Q: The target is an HTH hxlR-type domain-containing protein: MKNQTTEPRLYDEDECAGCTGPEPIDILRFQRAIRAITGKWKIEIVCILVEGPLRFGELRRRLPGVTQHMLTEQLRDLANNGVVIRSAFAEIPPRVEYELSQAGIDLMPTLREMRDWMLKYEHQLTVS

The starting binder is a nanobody: EVQLVESGGGLVQPGGSLRLSCAASGFFDDDYYMSWVRQAPGKGLEWVATIILEDNETYYVDSVKGRFTISRDNAKKSLYLQMNSLRAEDTAVYYCARHSDTIRSSADFFSNMHRGQGTLVTVSS

The predicted pose of the binder on its target:
């Protein structure tokens, strides 16, 4: 009766005893994952950092229209979420760089799949 | 439109303390660092401390670590330098400075800084 080799499961059944559907905590985990890249400038920052570490000003100049305050907030969020690493070096002047973490690097295939999905269905999907 | 005005200098005995202030009338959009630099009599400029405006991380020259503290008040656009355990070698004119993030070397740092008129600190017995 069981054919577990051909059908992936969303849950660990031992962790979700008695479940008949998604647990609220699993929904919160998905929402956290989505929030890691949701918001103005976050995807753009991740894409720009694919090529390597950049200073704040280099990022700002590659993001037309971003304010210094907004970029600071988005970088802080991405760092707090583990997608970006901030490195600081005591020099004259101090050098601060931002780069993708391994989680950020591994996010790129997921973003490419989302882009491909959007391109395939773009005239059917929401336009705003 | 940015002016930087340093104050708080004076004569103090070795081991004493002073707090320097720097009032800014505003910032350029590309300002990234605020710093204290100093010039001892007959000497060149020396970097003392820097605070990064976006995250308030602070950096100090080794000779002042543990004795000086740089800080700022975001609402007032003001920079401070708390100087404790002062020594004779700290005698200098102290300048408040600001820079963009385009500065990449110490020579460029001193050549392109925007600074005020300075405030004199004299540490003498």
């Amino acid at each position: 009766m069981k054919n577990q080799t051909t059908e992936p499961r969303l849950y660990d059944e031992d962790e979700c005893a008695g479940c008949t559907g998604p647990e609220p905590i699993d929904i919160l985990r998905f929402q956290r994952a989505i929030r890691a890249i949701t918001g103005k400038w976050k995807i753009e920052i991740v894409c720009i950092l694919v090529e390597g570490p950049l200073r704040f000003g280099e990022l700002r100049r590659r993001l037309p229209g971003v304010t210094q305050h907004m970029l600071t907030e988005q970088l802080r969020d991405l760092a707090n979420n583990g997608v970006v690493i901030r490195s600081a070096f005591a020099e004259i002047p101090p050098r601060v760089e931002y780069e993708l973490s391994q989680a950020g690097i591994d996010l790129m295939p997921t973003l490419r799949e989302m882009r491909d999905w959007m391109l395939k269905y773009e005239h059917q999907l929401t336009v705003s | 439109e940015v002016q930087l005005v340093e104050s708080g200098g004076g004569l103090v005995q070795p081991g004493g303390s002073l707090r320097l202030s720097c009032a800014a009338s505003g910032f350029f959009d590309d300002d990234y660092y605020m710093s204290w630099v100093r010039q001892a009599p007959g000497k060149g400029l020396e970097w003392v401390a820097t605070i990064i405006l976006e995250d308030n991380e602070t950096y100090y020259v080794d000779s002042v670590k543990g004795r000086f503290t740089i800080s700022r008040d975001n609402a007032k656009k003001s920079l401070y330098l708390q100087m404790n355990s002062l020594r004779a070698e700290d005698t200098a004119v102290y300048y408040c400075a600001r820079h963009s993030d385009t500065i990449r070397s110490s020579a460029d740092f001193f050549s392109n800084m925007h600074r005020g008129q300075g405030t004199l600190v004299t540490v003498s017995s």

Where do they meet?

A: The site includes the target's Ile92–Pro93–Pro94 loop, helix residues Phe56 and Gln68, and several arginines. The binder's CDR3 lies against that loop, while CDR2 reaches Phe56 and Gln68. Numbering is sequential along each chain, not by an antibody scheme. All structures and binding outcomes here are computed, not measured.

Q: Binder Glu54 touches target Phe56 and Thr72 and hydrogen-bonds to Gln68, while binder Asp55 pairs with target Arg86. How does E54S with D55H compare with the start?

A: Predicted affinity is about the same, so the start remains the working design. Ser54 still touches Gln68, and His55 meets Phe56 and hydrogen-bonds to target Tyr98, perhaps offsetting the lost contacts.

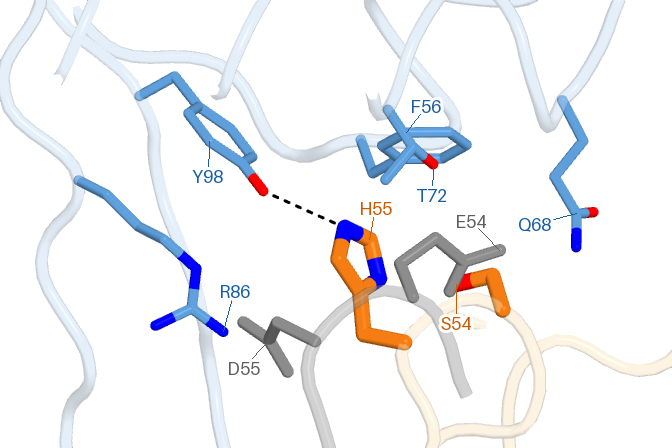
E54S and D55H, with old side chains gray, new ones orange, and target Phe56, Gln68, Arg86 and Tyr98 blue. Here and below, any dashes link polar atoms that lie close in one sampled model; the description keeps to bonds found in a majority of the models.

Q: Binder Thr102 grazes target Arg61, and binder Ser106 rests on target Ile92. Is T102S with S106A better, worse or a tie?

A: Better, by prediction, and both carry forward. Ser102 has no steady contact, while Ala106 stays on Ile92 and adds a backbone-to-backbone hydrogen bond with it. That bond may explain the gain, though neither mutation is tested alone.

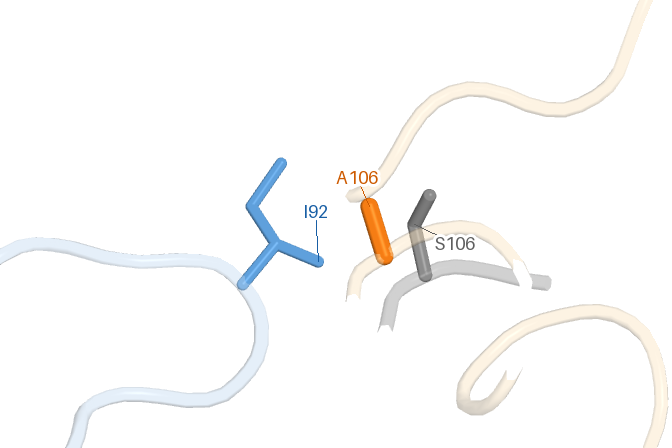
S106A beside target Ile92.

Q: Binder Asp29 skims target Arg60 and Gln68. Binder Ile103 touches target Pro93 and makes a backbone hydrogen bond to Arg55. How does D29F with I103A bind?

A: More tightly in the model, so this becomes the working design. Ala103 keeps both contacts, and Phe29 finds no lasting partner. Binder Asp31 gains a salt bridge to Arg60 and binder Leu53 engages Gln68, while binder Tyr32 and Tyr33 lose contacts. The benefit may come from the loops resettling.

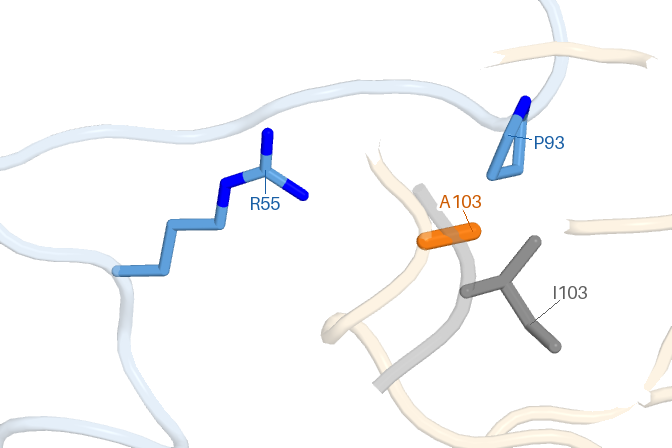
I103A with target Arg55 and Pro93.

Q: Binder Tyr59 lies on target Pro94, and binder Ser105 brushes target Ile92 and Pro93. Does Y59F with S105M reduce binding?

A: Yes, predicted binding drops sharply, and no reliable pose emerges. Either the lost hydroxyl or methionine's bulk beside the loop could be responsible.

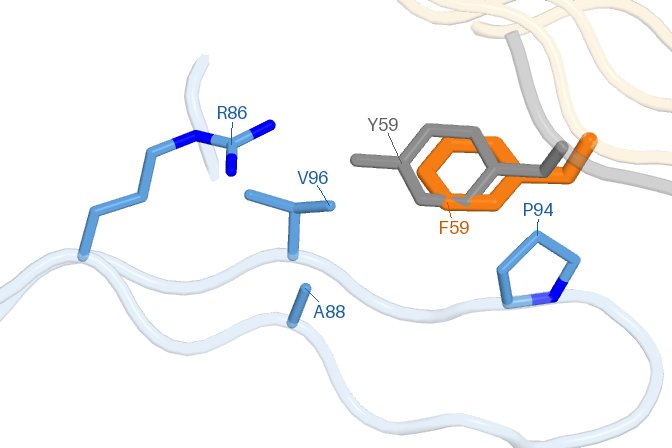
Y59F near target Arg86, Ala88, Pro94 and Val96.

Q: Binder Arg104 now only grazes target Arg55, and binder Phe109 sits against target Pro93. Would R104Y with F109M tighten or loosen the grip?

A: Loosen it greatly, the model predicts, leaving the binder's placement uncertain. Aromatic rings fit well against proline, so losing Phe109 is a plausible cause, but R104Y may contribute.

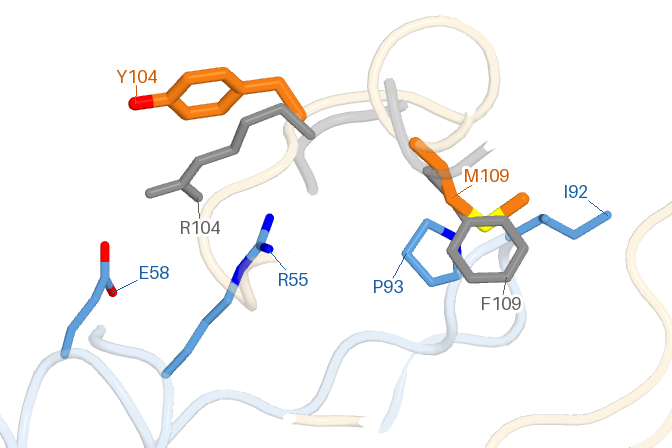
R104Y and F109M with target Arg55, Glu58, Ile92 and Pro93.

Q: Binder Ser102 lightly touches target Arg55, while binder Ala103 holds target Arg55 and Pro93. How does S102D with A103V compare with the working design?

A: Its predicted affinity falls short. Val103 keeps alanine's contacts and Asp102 adds a salt bridge to target Arg61, so the contacts don't explain the loss.

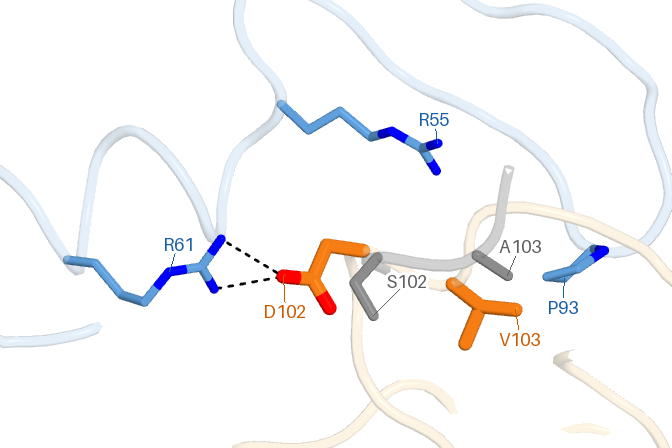
S102D and A103V with target Arg55, Arg61 and Pro93.

Q: Binder Glu54 now leans on target Phe56 and hydrogen-bonds to Tyr98. Is E54F better, worse or level?

A: Worse, as computed. Phe54 trades those contacts for packing against target Arg76 and Arg86. A ring that cannot make the Tyr98 bond probably suits this polar, basic patch less well.

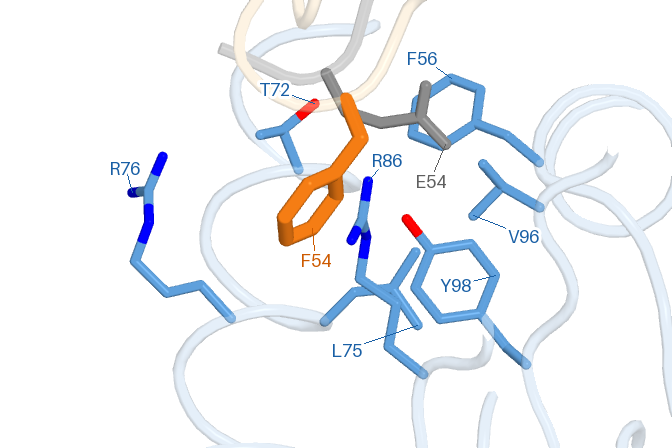
E54F among target Phe56, Arg76, Arg86 and Tyr98.

Q: Binder Asp55 now forms a salt bridge with target Arg76. How does D55G bind?

A: More weakly, the model suggests. Gly55 hardly reaches Arg76. The missing charge pair, and perhaps a floppier loop, could account for it. Histidine's earlier tie came with replacement contacts, which glycine lacks.

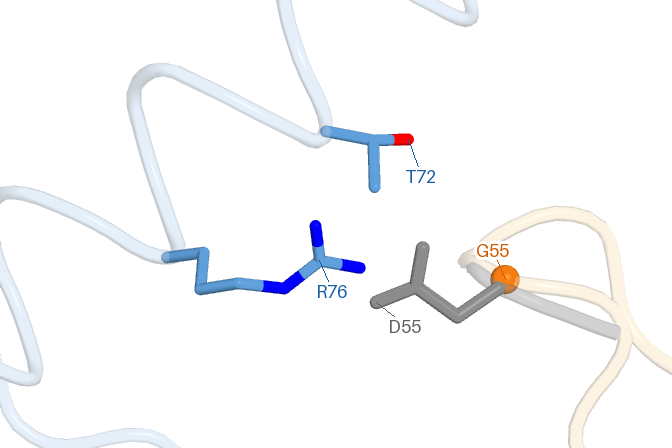
D55G near target Thr72 and Arg76.

Q: Binder Leu53 nestles against target Phe56 and Gln68, with a backbone hydrogen bond to the latter. Does L53F reduce binding?

A: No, predicted binding rises greatly, and L53F joins the working design. Phe53 touches the same pair, and its broader ring probably covers them better. Its backbone bond goes, but binder Asp30 gains one to Gln68, plus a hydrogen bond to target His69.

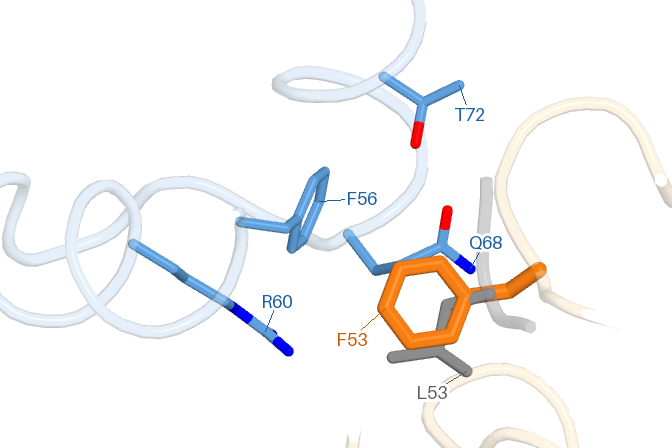
L53F with target Phe56, Arg60, Gln68 and Thr72.

Q: Binder Phe109 still rests on target Pro93. Would F109W tighten or loosen the hold?

A: Loosen it considerably, by prediction. Trp109 still meets Pro93, but binder Asp101 loses hydrogen bonds to target Arg55 and Phe56, and binder Asp30 loses target His69. The larger ring may nudge the binder out of register.

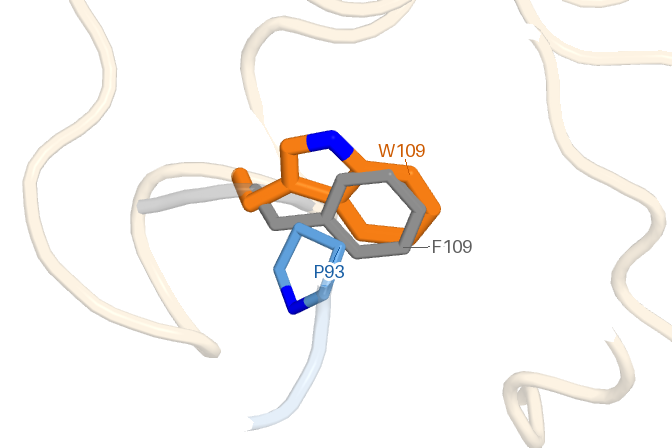
F109W beside target Pro93, with the old binder laid onto the new pose.

Q: Binder Glu54 contacts target Phe56 and Tyr98, and binder Ser105 skims target Ile92 and Pro93. How does E54R with S105N compare?

A: It falls far short in the model, with no dependable pose. Arg54 may be repelled by nearby target arginines, or Asn105 may crowd the loop.

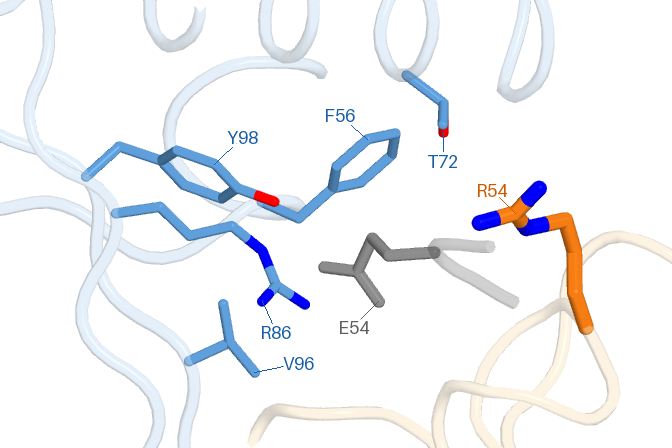
E54R laid onto the earlier pose, near target Phe56, Arg86 and Tyr98.

Q: Binder Asp101 hydrogen-bonds to the backbone of target Phe56 and Gly57, and through its own backbone to Arg55, which binder Ser102 grazes. Is D101Y with S102I better, worse or tied?

A: Far worse, as predicted, and the binder cannot be placed with confidence. A small carboxylate suits backbone amides, and tyrosine probably cannot substitute, though Ile102 may also matter.

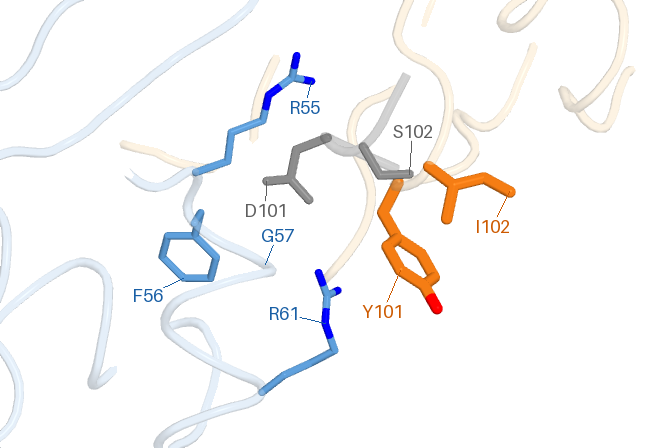
D101Y and S102I laid onto the earlier pose, with target Arg55, Phe56, Gly57 and Arg61.

Q: Binder Tyr33 brushes target Pro94 and Val96, and binder Asp101 has those same bonds. How does Y33M with D101S bind?

A: Much more weakly in the model, and the pose shifts. Met33 touches Val96, while Ser101 meets target Phe56 and hydrogen-bonds to Arg60 and Gln68. Binder Asp30 and Asp31 lose their earlier polar links. Removing Asp101 may release an anchor, although Y33M clouds that reading.

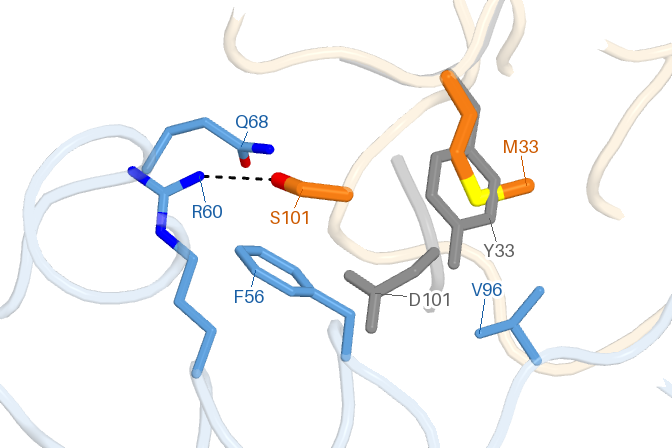
Y33M and D101S with target Phe56, Arg60, Gln68 and Val96, the old binder laid onto the new pose.

Q: Binder Tyr59 covers target Ala90 and Pro94, and binder Asp101 holds target Arg55 through Gly57. Does Y59W with D101I reduce binding?

A: Yes, the predicted loss is large, without a trustworthy pose. Isoleucine's side chain cannot hydrogen-bond and tryptophan may be too big, so either could be the cause.

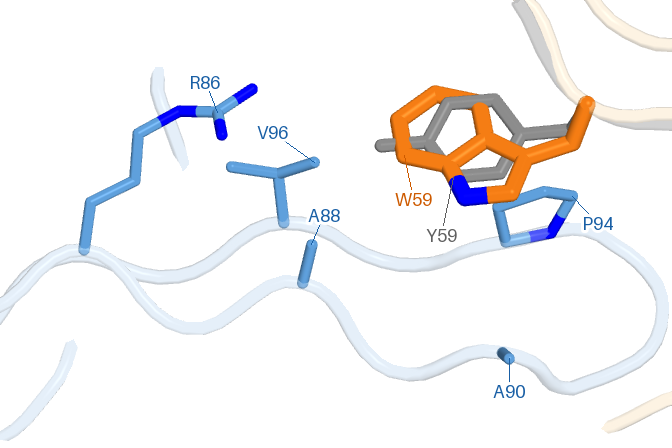
Y59W near target Arg86, Ala90, Pro94 and Val96.

Q: Binder Ser105 makes only glancing contact with target Ile92 and Pro93. Would S105F alone tighten or loosen the grip?

A: Loosen it severely, according to the model, which finds no convincing arrangement. This position probably needs a small residue, which also fits the losses in the designs carrying methionine and asparagine there.

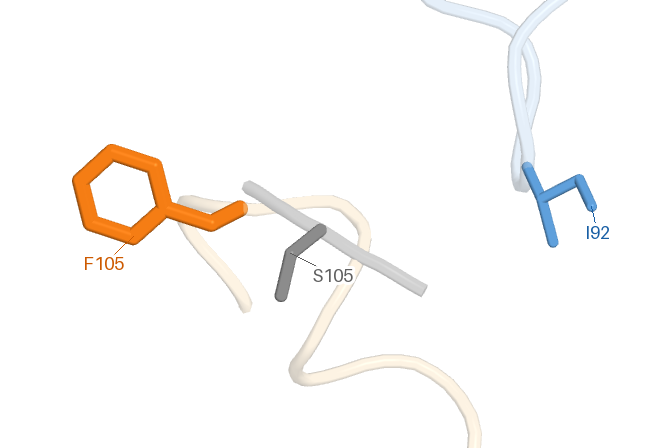
S105F laid onto the earlier pose, beside target Ile92.

Q: Binder Asp30 hydrogen-bonds to target Gln68 and His69. How does D30L compare with the working design?

A: Its expected affinity is lower. Leu30 loses both bonds and only grazes Gln68, and binder Glu54 loses its bond to target Tyr98. This edge seems to favor a polar side chain.

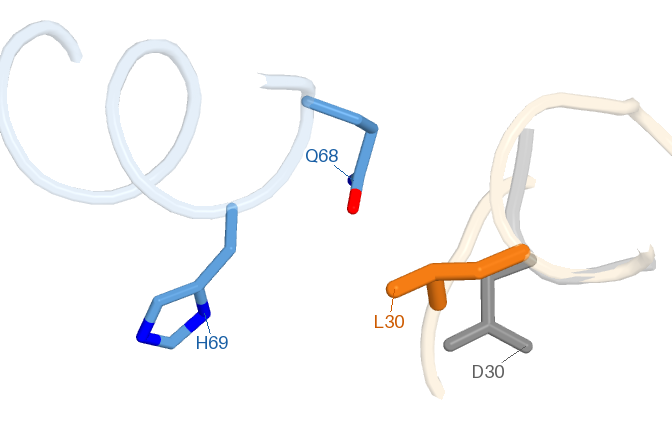
D30L with target Gln68 and His69.

Q: Which design comes out best overall?

A: The one carrying D29F, L53F, T102S, I103A and S106A: EVQLVESGGGLVQPGGSLRLSCAASGFFFDDYYMSWVRQAPGKGLEWVATIIFEDNETYYVDSVKGRFTISRDNAKKSLYLQMNSLRAEDTAVYYCARHSDSARSAADFFSNMHRGQGTLVTVSS

It is predicted to bind far better than the start, with moderate confidence in its interface.

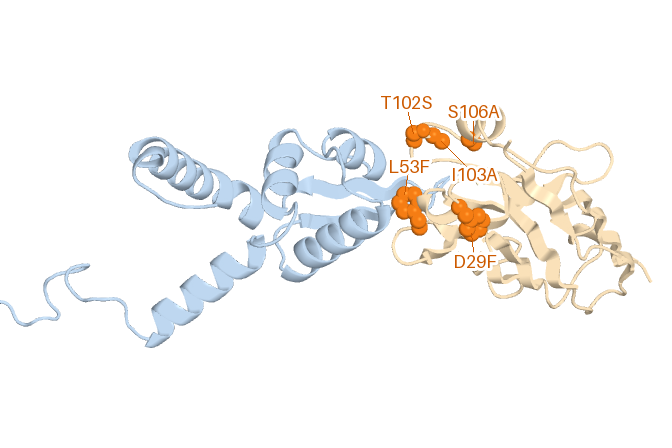
The final complex, with the target pale blue, the binder pale orange and the mutated side chains as orange spheres.

Q: What does this target want from a binder?

A: The predictions favor phenylalanine at binder position 53, against target Phe56 and Gln68, the clearest single gain. Around it they favor acidic binder residues: Asp30 for target His69, Glu54 for target Tyr98 and Asp55 for target Arg76. Binder Asp101 appears to anchor the target backbone at Phe56 and Gly57, though it is never mutated alone.

Along the target's Ile92–Pro94 loop, they favor binder Phe109 and a small Ser105. Paired mutations also point to Tyr59 and alanines at 103 and 106. They argue against adding bulk at binder positions 105 and 109, and against removing those acids without replacing their contacts.